User: The target is a bacterial pyridoxamine 5'-phosphate oxidase N-terminal domain-containing protein.

Target sequence: MGRFVLDPKEIKKEIIEMLEREKYIVLASCSDGRVTARTMSHINIGMDVYVQTDKKFLKVEQITKNPRVALCVGNLQIEGVAELKNHPSDPENAEFCNLYRQKHPGSFENYSSMKDEVVILVKPTLAILWKYIDGKPCRDYLLLNENIAYREYYELEGK

Starting minibinder: VRMTRRIKRLYRRAKRRIKRYAQAKDYAGAYRFGERFLRRYGRQLSKAAIDYITNVMDFAAHSF

Folding the sequences together gives this model.
């Protein structure tokens, strides 16, 4: 019923493989009490998640005002902090472009050169995986800043 | 699927048309064109070509 300590390296490996395998991820952003979310074409470098978008879109305005964001795909939830990283063609984004071109070639060829495009980096602070283990529901937590991981099983009321 | 010379030519023309939609920020146009192209020629396209067109359509649908 309590908290079970996990190896953070193993949980990171699991999450990284999932982020690489999944083609799209939902990005949620918020400013001035307004929350919006949409599916994004992403890549990852380790735990760091990158997307691109038009800098004039609402999600960029929201992130500029409030960099706290969330990501969701399948049974994975991520809380993180977003950073605007210039145009895809900026030399600082070279690794992003290499990976994005491989994973999203149509988007790269048609959108990455548009003048208003901007790269967004999401640095995770908390990741949560929902699981069933031996028929019992639980969540695996990864606290990125603390570099700790643990599993909590749900308390089933009344059995 | 291995594409014929004819299908490769049609695919190259389709990519140029998609680029014009993208440059005009006509996301609906890019989506509809991609959908029609896949419906008409999809069985004759390589996996890479199908993925390319689908990726354009998905990005266009998710832009906002």
């Amino acid at each position: 019923m309590g908290r079970f300590v996990l190896d953070p390296k193993e949980i990171k490996k699991e999450i990284i493989e999932m982020l690489e395998r999944e083609k799209y991820i939902v990005l949620a952003s918020c400013s001035d009490g307004r929350v919006t979310a949409r599916t994004m074409s992403h890549i990852n470098i380790g735990m760091d998640v990158y997307v691109q978008t038009d800098k004039k879109f609402l999600k960029v305005e929201q992130i500029t005002k409030n960099p706290r964001v969330a990501l969701c795909v399948g049974n994975l939830q991520i809380e993180g902090v977003a950073e605007l990283k210039n145009h895809p063609s900026d030399p600082e984004n070279a690794e992003f472009c290499n990976l994005y071109r491989q994973k999203h070639p149509g988007s790269f060829e048609n959108y990455s050169s548009m003048k208003d495009e901007v790269v967004i980096l999401v640095k995770p602070t908390l990741a949560i995986l929902w699981k069933y283990i031996d028929g019992k529901p639980c969540r695996d937590y990864l606290l990125l800043n603390e570099n700790i991981a643990y599993r909590e099983y749900y308390e089933l009321e009344g059995k | 699927v291995r594409m014929t010379r004819r299908i490769k030519r049609l695919y190259r023309r389709a990519k140029r048309r998609i680029k014009r939609y993208a440059q005009a920020k006509d996301y609906a146009g890019a989506y509809r064109f991609g959908e029609r192209f896949l419906r008409r020629y999809g069985r004759q396209l390589s996996k890479a070509a199908i993925d390319y067109i689908t990726n354009v359509m998905d990005f266009a649908a998710h832009s906002f």

Reply: Every structure described here, and every gain, loss or tie, is a computational estimate rather than a measurement.

User: Does changing the binder by I18Y and Y27V reduce binding?

Reply: Ile18 in helix 1 and Tyr27 in helix 2 have no assignable contacts, because the starting binder cannot be placed reliably on the target. Yes, predicted binding falls. The variant's placement is also uncertain, so contacts cannot explain why.

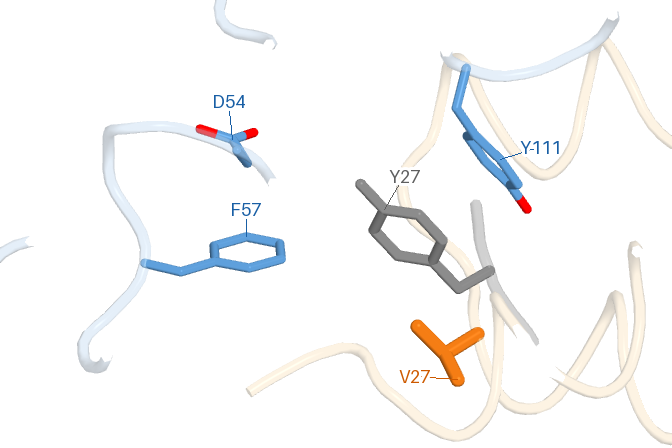
Y27V near target Asp54, Phe57 and Tyr111, with the old side chain gray, the new one orange and target residues blue. The close-ups each come from a single predicted structure, whose polar contacts are dashed; some don't hold up in repeat predictions, and the text doesn't count them.

User: Is F64W tolerated without loss of affinity?

Reply: Phe64 ends the binder, its partners unknown. Yes, predicted affinity is about unchanged. There is still no reliable placement, and the start remains the baseline.

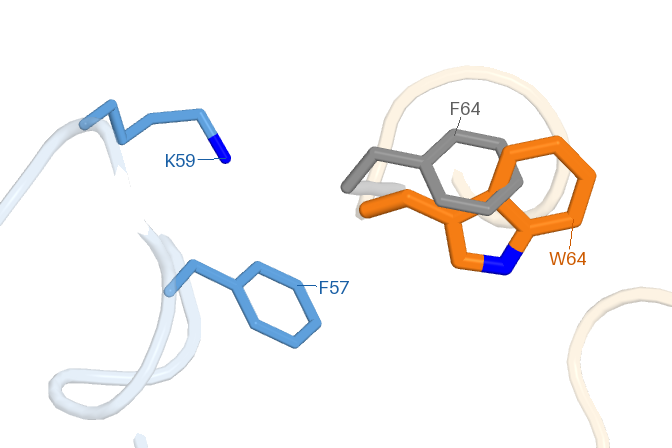
F64W near target Phe57 and Lys59.

User: How do D58I and F59Y together affect the bound state?

Reply: Both positions lie in helix 3, without defined contacts. The modelled bound state is greatly stabilised, and this variant becomes the baseline. Ile58 rests against target Tyr24 and Thr39, while Tyr59 meets target Phe57 and Tyr111 and hydrogen-bonds to Glu117. Nonpolar packing and the added hydroxyl may both help.

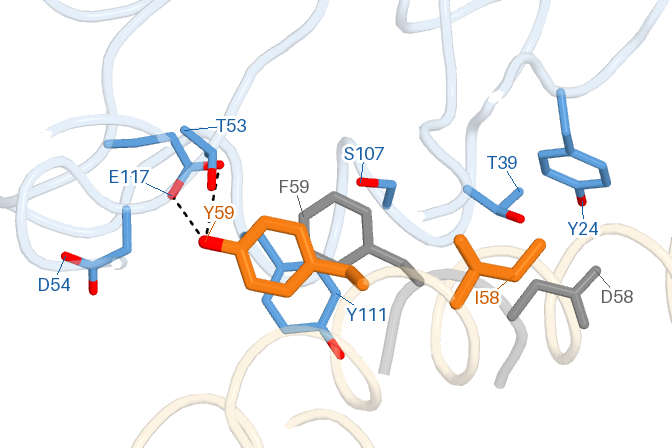
D58I and F59Y among target Tyr24, Thr39, Tyr111 and Glu117.

User: Is K19N with N55Y beneficial, detrimental or neutral?

Reply: Lys19 in helix 1 hydrogen-bonds to target Glu109 and Asn110. Asn55 in helix 3 lies against target His104, Gly106 and Ser107, bonding to Tyr24 and the Gly106 backbone. The pair is predicted to be strongly detrimental. Asn19 keeps only target Asn110, and Tyr55 shifts toward target Lys23 and Lys103. The ring may not fit asparagine's polar niche, though either change could be responsible.

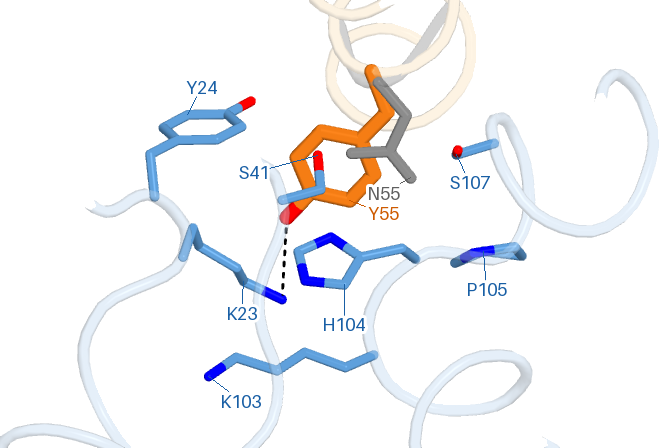
N55Y near target Lys23, Tyr24, His104 and Ser107.

User: With K19E and Y52L, is binding stronger or weaker?

Reply: Lys19 bonds to the target's Glu109 backbone, while Tyr52 in helix 3 covers target Pro105 and Gly106 and hydrogen-bonds to Glu109 and Asn110. Predicted binding is much weaker, with no reliable placement. Leucine lacks the hydroxyl, and Glu19 might repel target Glu109.

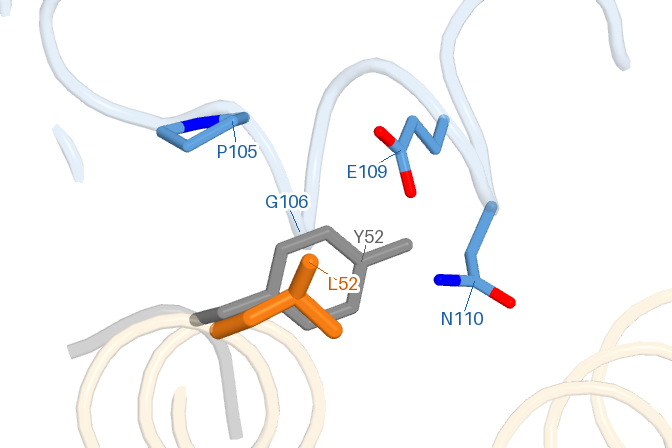
Y52L near target Pro105, Gly106, Glu109 and Asn110.

User: Does Y27F reduce binding?

Reply: Tyr27 leans on target Phe57 and Tyr111. No, predicted binding holds. Phenylalanine keeps both and reaches target Met114, suggesting the hydroxyl is dispensable. The baseline retains Tyr27.

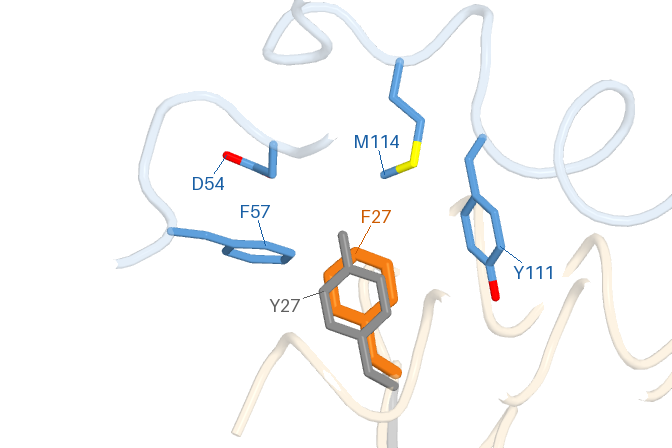
Y27F near target Phe57, Tyr111 and Met114.

User: Are H62Y and F64N tolerated without loss of affinity?

Reply: His62 in helix 3 touches target Arg38 and bonds to the Thr39 backbone, while Phe64 has no lasting partner. Yes, predicted affinity even improves, and both changes carry forward. Tyr62 lies against target Arg38 and Thr39, and both new residues bond through their backbones to target Lys59, possibly securing the binder's tail.

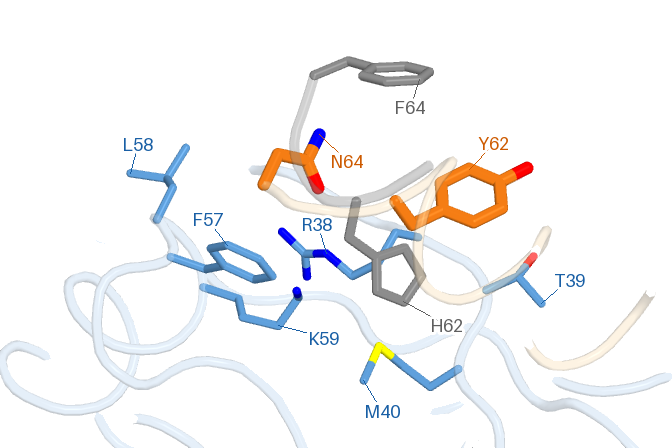
H62Y and F64N near target Arg38, Thr39 and Lys59.

User: How would you characterise the impact of I58D on the bound state?

Reply: Ile58 contacts target Tyr24 and Thr39. The modelled bound state is greatly destabilised. Aspartate hydrogen-bonds to Tyr24 but loses Thr39, and binder Tyr59 leaves target Phe57. This single change suggests that the patch prefers nonpolar bulk to a charge that must shed water.

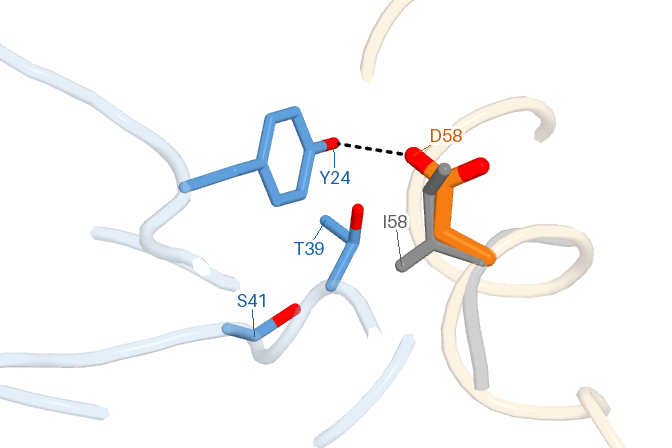
I58D near target Tyr24, Thr39 and Ser41.

User: Choose one label for K25G with Y52W: beneficial, detrimental or neutral.

Reply: Lys25, in a binder loop, forms salt bridges with target Asp54 and Asp116 and touches Met114. Tyr52 bonds to target Glu109 and Asn110. The prediction is strongly detrimental. Glycine loses the lysine's contacts, and tryptophan keeps the packing but drops the Asn110 bond. Lost charge pairing is a plausible cause, though it is not isolated.

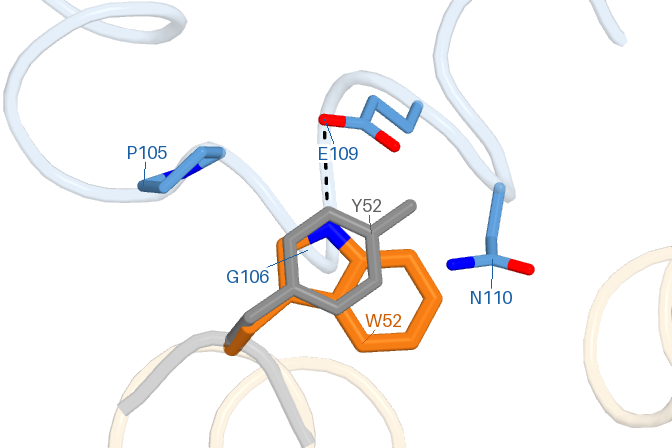
Y52W near target Pro105, Gly106, Glu109 and Asn110.

User: Is binding stronger or weaker with N55L and Y59F?

Reply: Asn55 hydrogen-bonds to target Tyr24 and Gly106, and Tyr59 to target Glu117 and the Asp54 backbone. Expected binding is much weaker, and the placement becomes uncertain. Both changes keep a similar size while removing polar groups, so those bonds probably matter at one or both sites.

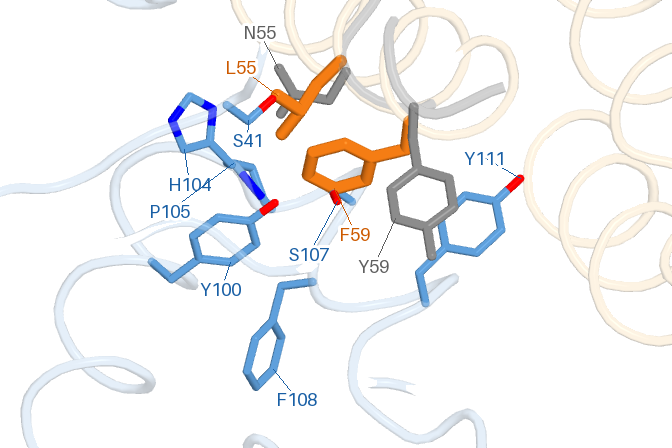
N55L and Y59F laid onto the earlier design's pose, near target Ser41, His104, Ser107 and Tyr111.

User: Does Y62S reduce binding?

Reply: Tyr62 rests on target Arg38 and Thr39, its backbone bonded to Lys59. No, predicted binding rises sharply, making this the baseline. Serine keeps Arg38 and Lys59, while binder Asn64 trades a bond to target Lys59 for bonds to Arg38 and the Leu58 backbone. A smaller side chain may let the tail settle better.

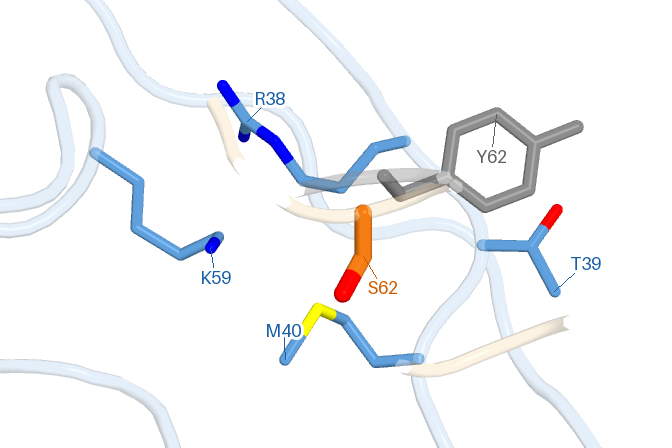
Y62S near target Arg38, Thr39 and Lys59.

User: Are K25A and Y52S tolerated without loss of affinity?

Reply: Lys25 pairs with target Asp54 and Asp116, and Tyr52 covers target Pro105, Gly106 and Glu109. No, much of the predicted affinity is lost, and no dependable pose remains. Losing the charge, the ring or both could explain it.

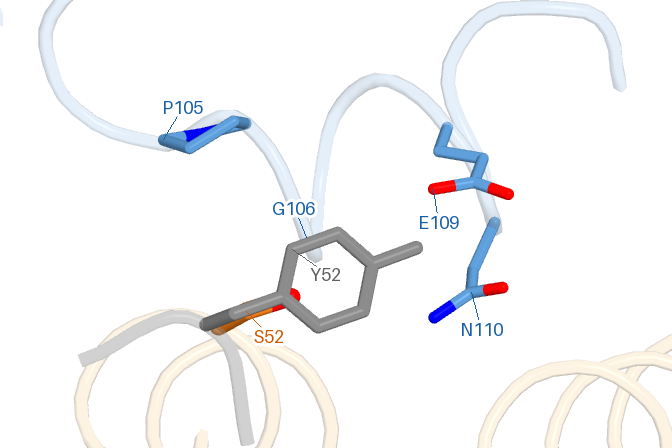
Y52S near target Pro105, Gly106, Glu109 and Asn110.

User: What does S62M do to the bound state?

Reply: Ser62 touches target Arg38 and bonds through its backbone to Lys59. The computed bound state is greatly destabilised. Methionine reaches target Thr39 but loses the Lys59 bond, and binder Thr54 leaves target Tyr24. Bulk here probably displaces the helix end.

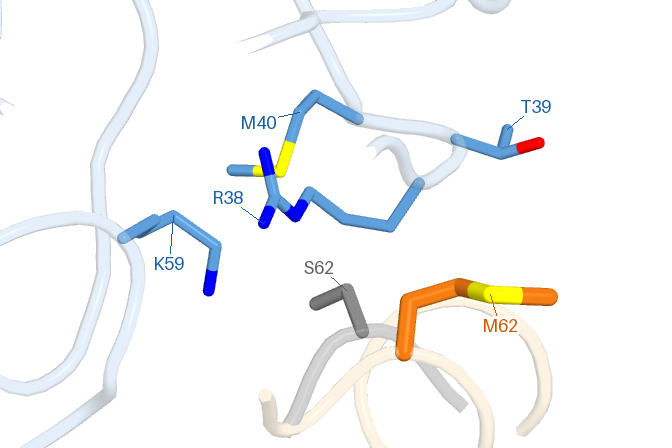
S62M near target Arg38, Thr39 and Lys59.

User: Is V56Y with S62Y beneficial, detrimental or neutral?

Reply: Val56 in helix 3 touches target Gly106, and Ser62 meets target Arg38 and Lys59. The pair is predicted to be strongly detrimental. Tyr56 adds target Tyr111, but position 62 loses its Lys59 bond and binder Asn64 loses one to Arg38. This fits crowding at 62, although Tyr56 may contribute.

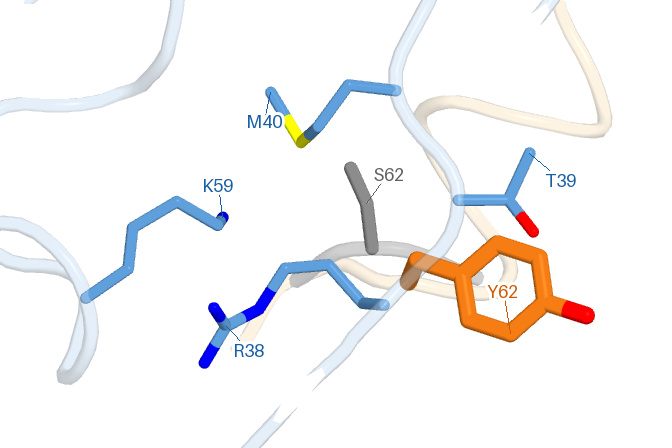
S62Y near target Arg38, Thr39 and Lys59.

User: Pick the word for binding with Y27F and S63R: stronger or weaker?

Reply: Tyr27 and the tail's Ser63 both touch target Phe57. Predicted binding is weaker. Both replacements keep that contact, but binder Asn64 loses bonds to target Arg38 and Lys59. Since Y27F alone is neutral on an earlier baseline, arginine disturbing the tail is the likelier cause.

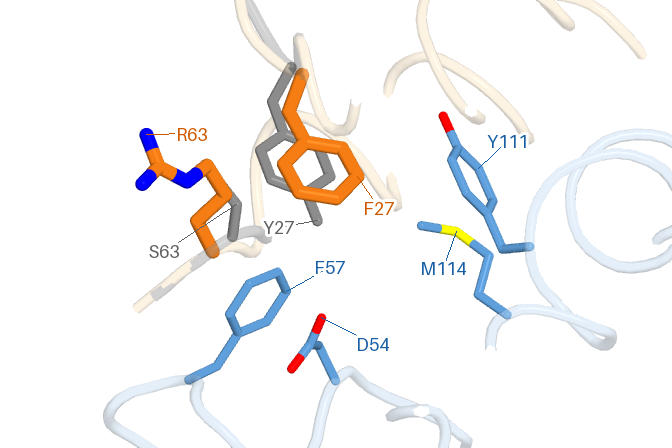
Y27F and S63R with target Phe57, Tyr111 and Met114.

User: Does A30V reduce binding?

Reply: Ala30 in helix 2 only grazes target Tyr111. No, predicted binding increases, and the change is kept. Valine also just brushes Tyr111, so direct contact does not explain the gain. Binder Lys19, Gln23 and Val56 gain contacts with target Asn110 while binder Ala22 loses one, suggesting the helices shift subtly.

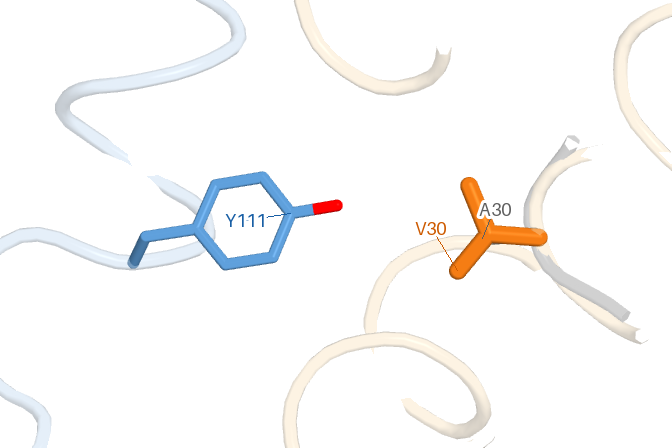
A30V near target Tyr111.

User: Which design ranks best overall?

Reply: The variant carrying A30V, D58I, F59Y, H62S and F64N ranks far above the start, with a confidently predicted interface.

Its sequence: VRMTRRIKRLYRRAKRRIKRYAQAKDYAGVYRFGERFLRRYGRQLSKAAIDYITNVMIYAASSN

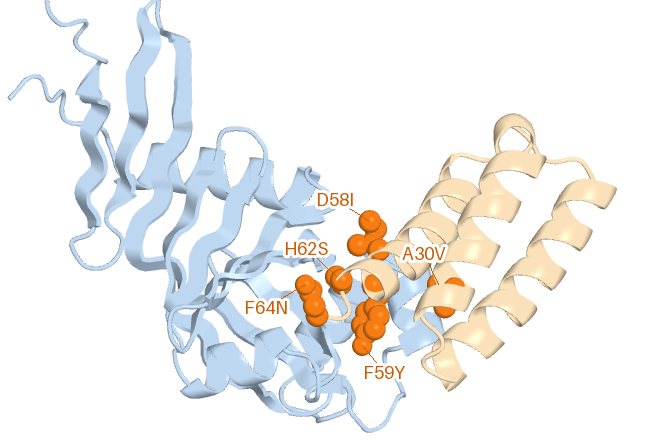
The final complex, with the target pale blue, the binder pale orange and side chains that differ from the start as orange spheres.

User: What does this target want from a binder?

Reply: The predictions favor an interface carried by helix 3. Single changes support nonpolar isoleucine at 58 against target Tyr24 and Thr39, and small serine at 62 beside target Arg38. They also support valine at 30 in helix 2, probably acting indirectly.

Paired changes point, less certainly, to Tyr52 over target Pro105 and Gly106, compact polar Asn55 by target His104 and Ser107, and Tyr59 bonding to target Glu117. Around these, the favored design has Lys19 at the target's Glu109 backbone, Lys25 between target Asp54 and Asp116, an aromatic ring at 27 on target Phe57, and Asn64 bonding to target Arg38, Leu58 and Lys59.

The predictions disfavor aspartate at 58, bulk at 62 and probably arginine at 63, as well as combinations that strip away those lysines or the hydrogen-bonding groups at 52, 55 and 59.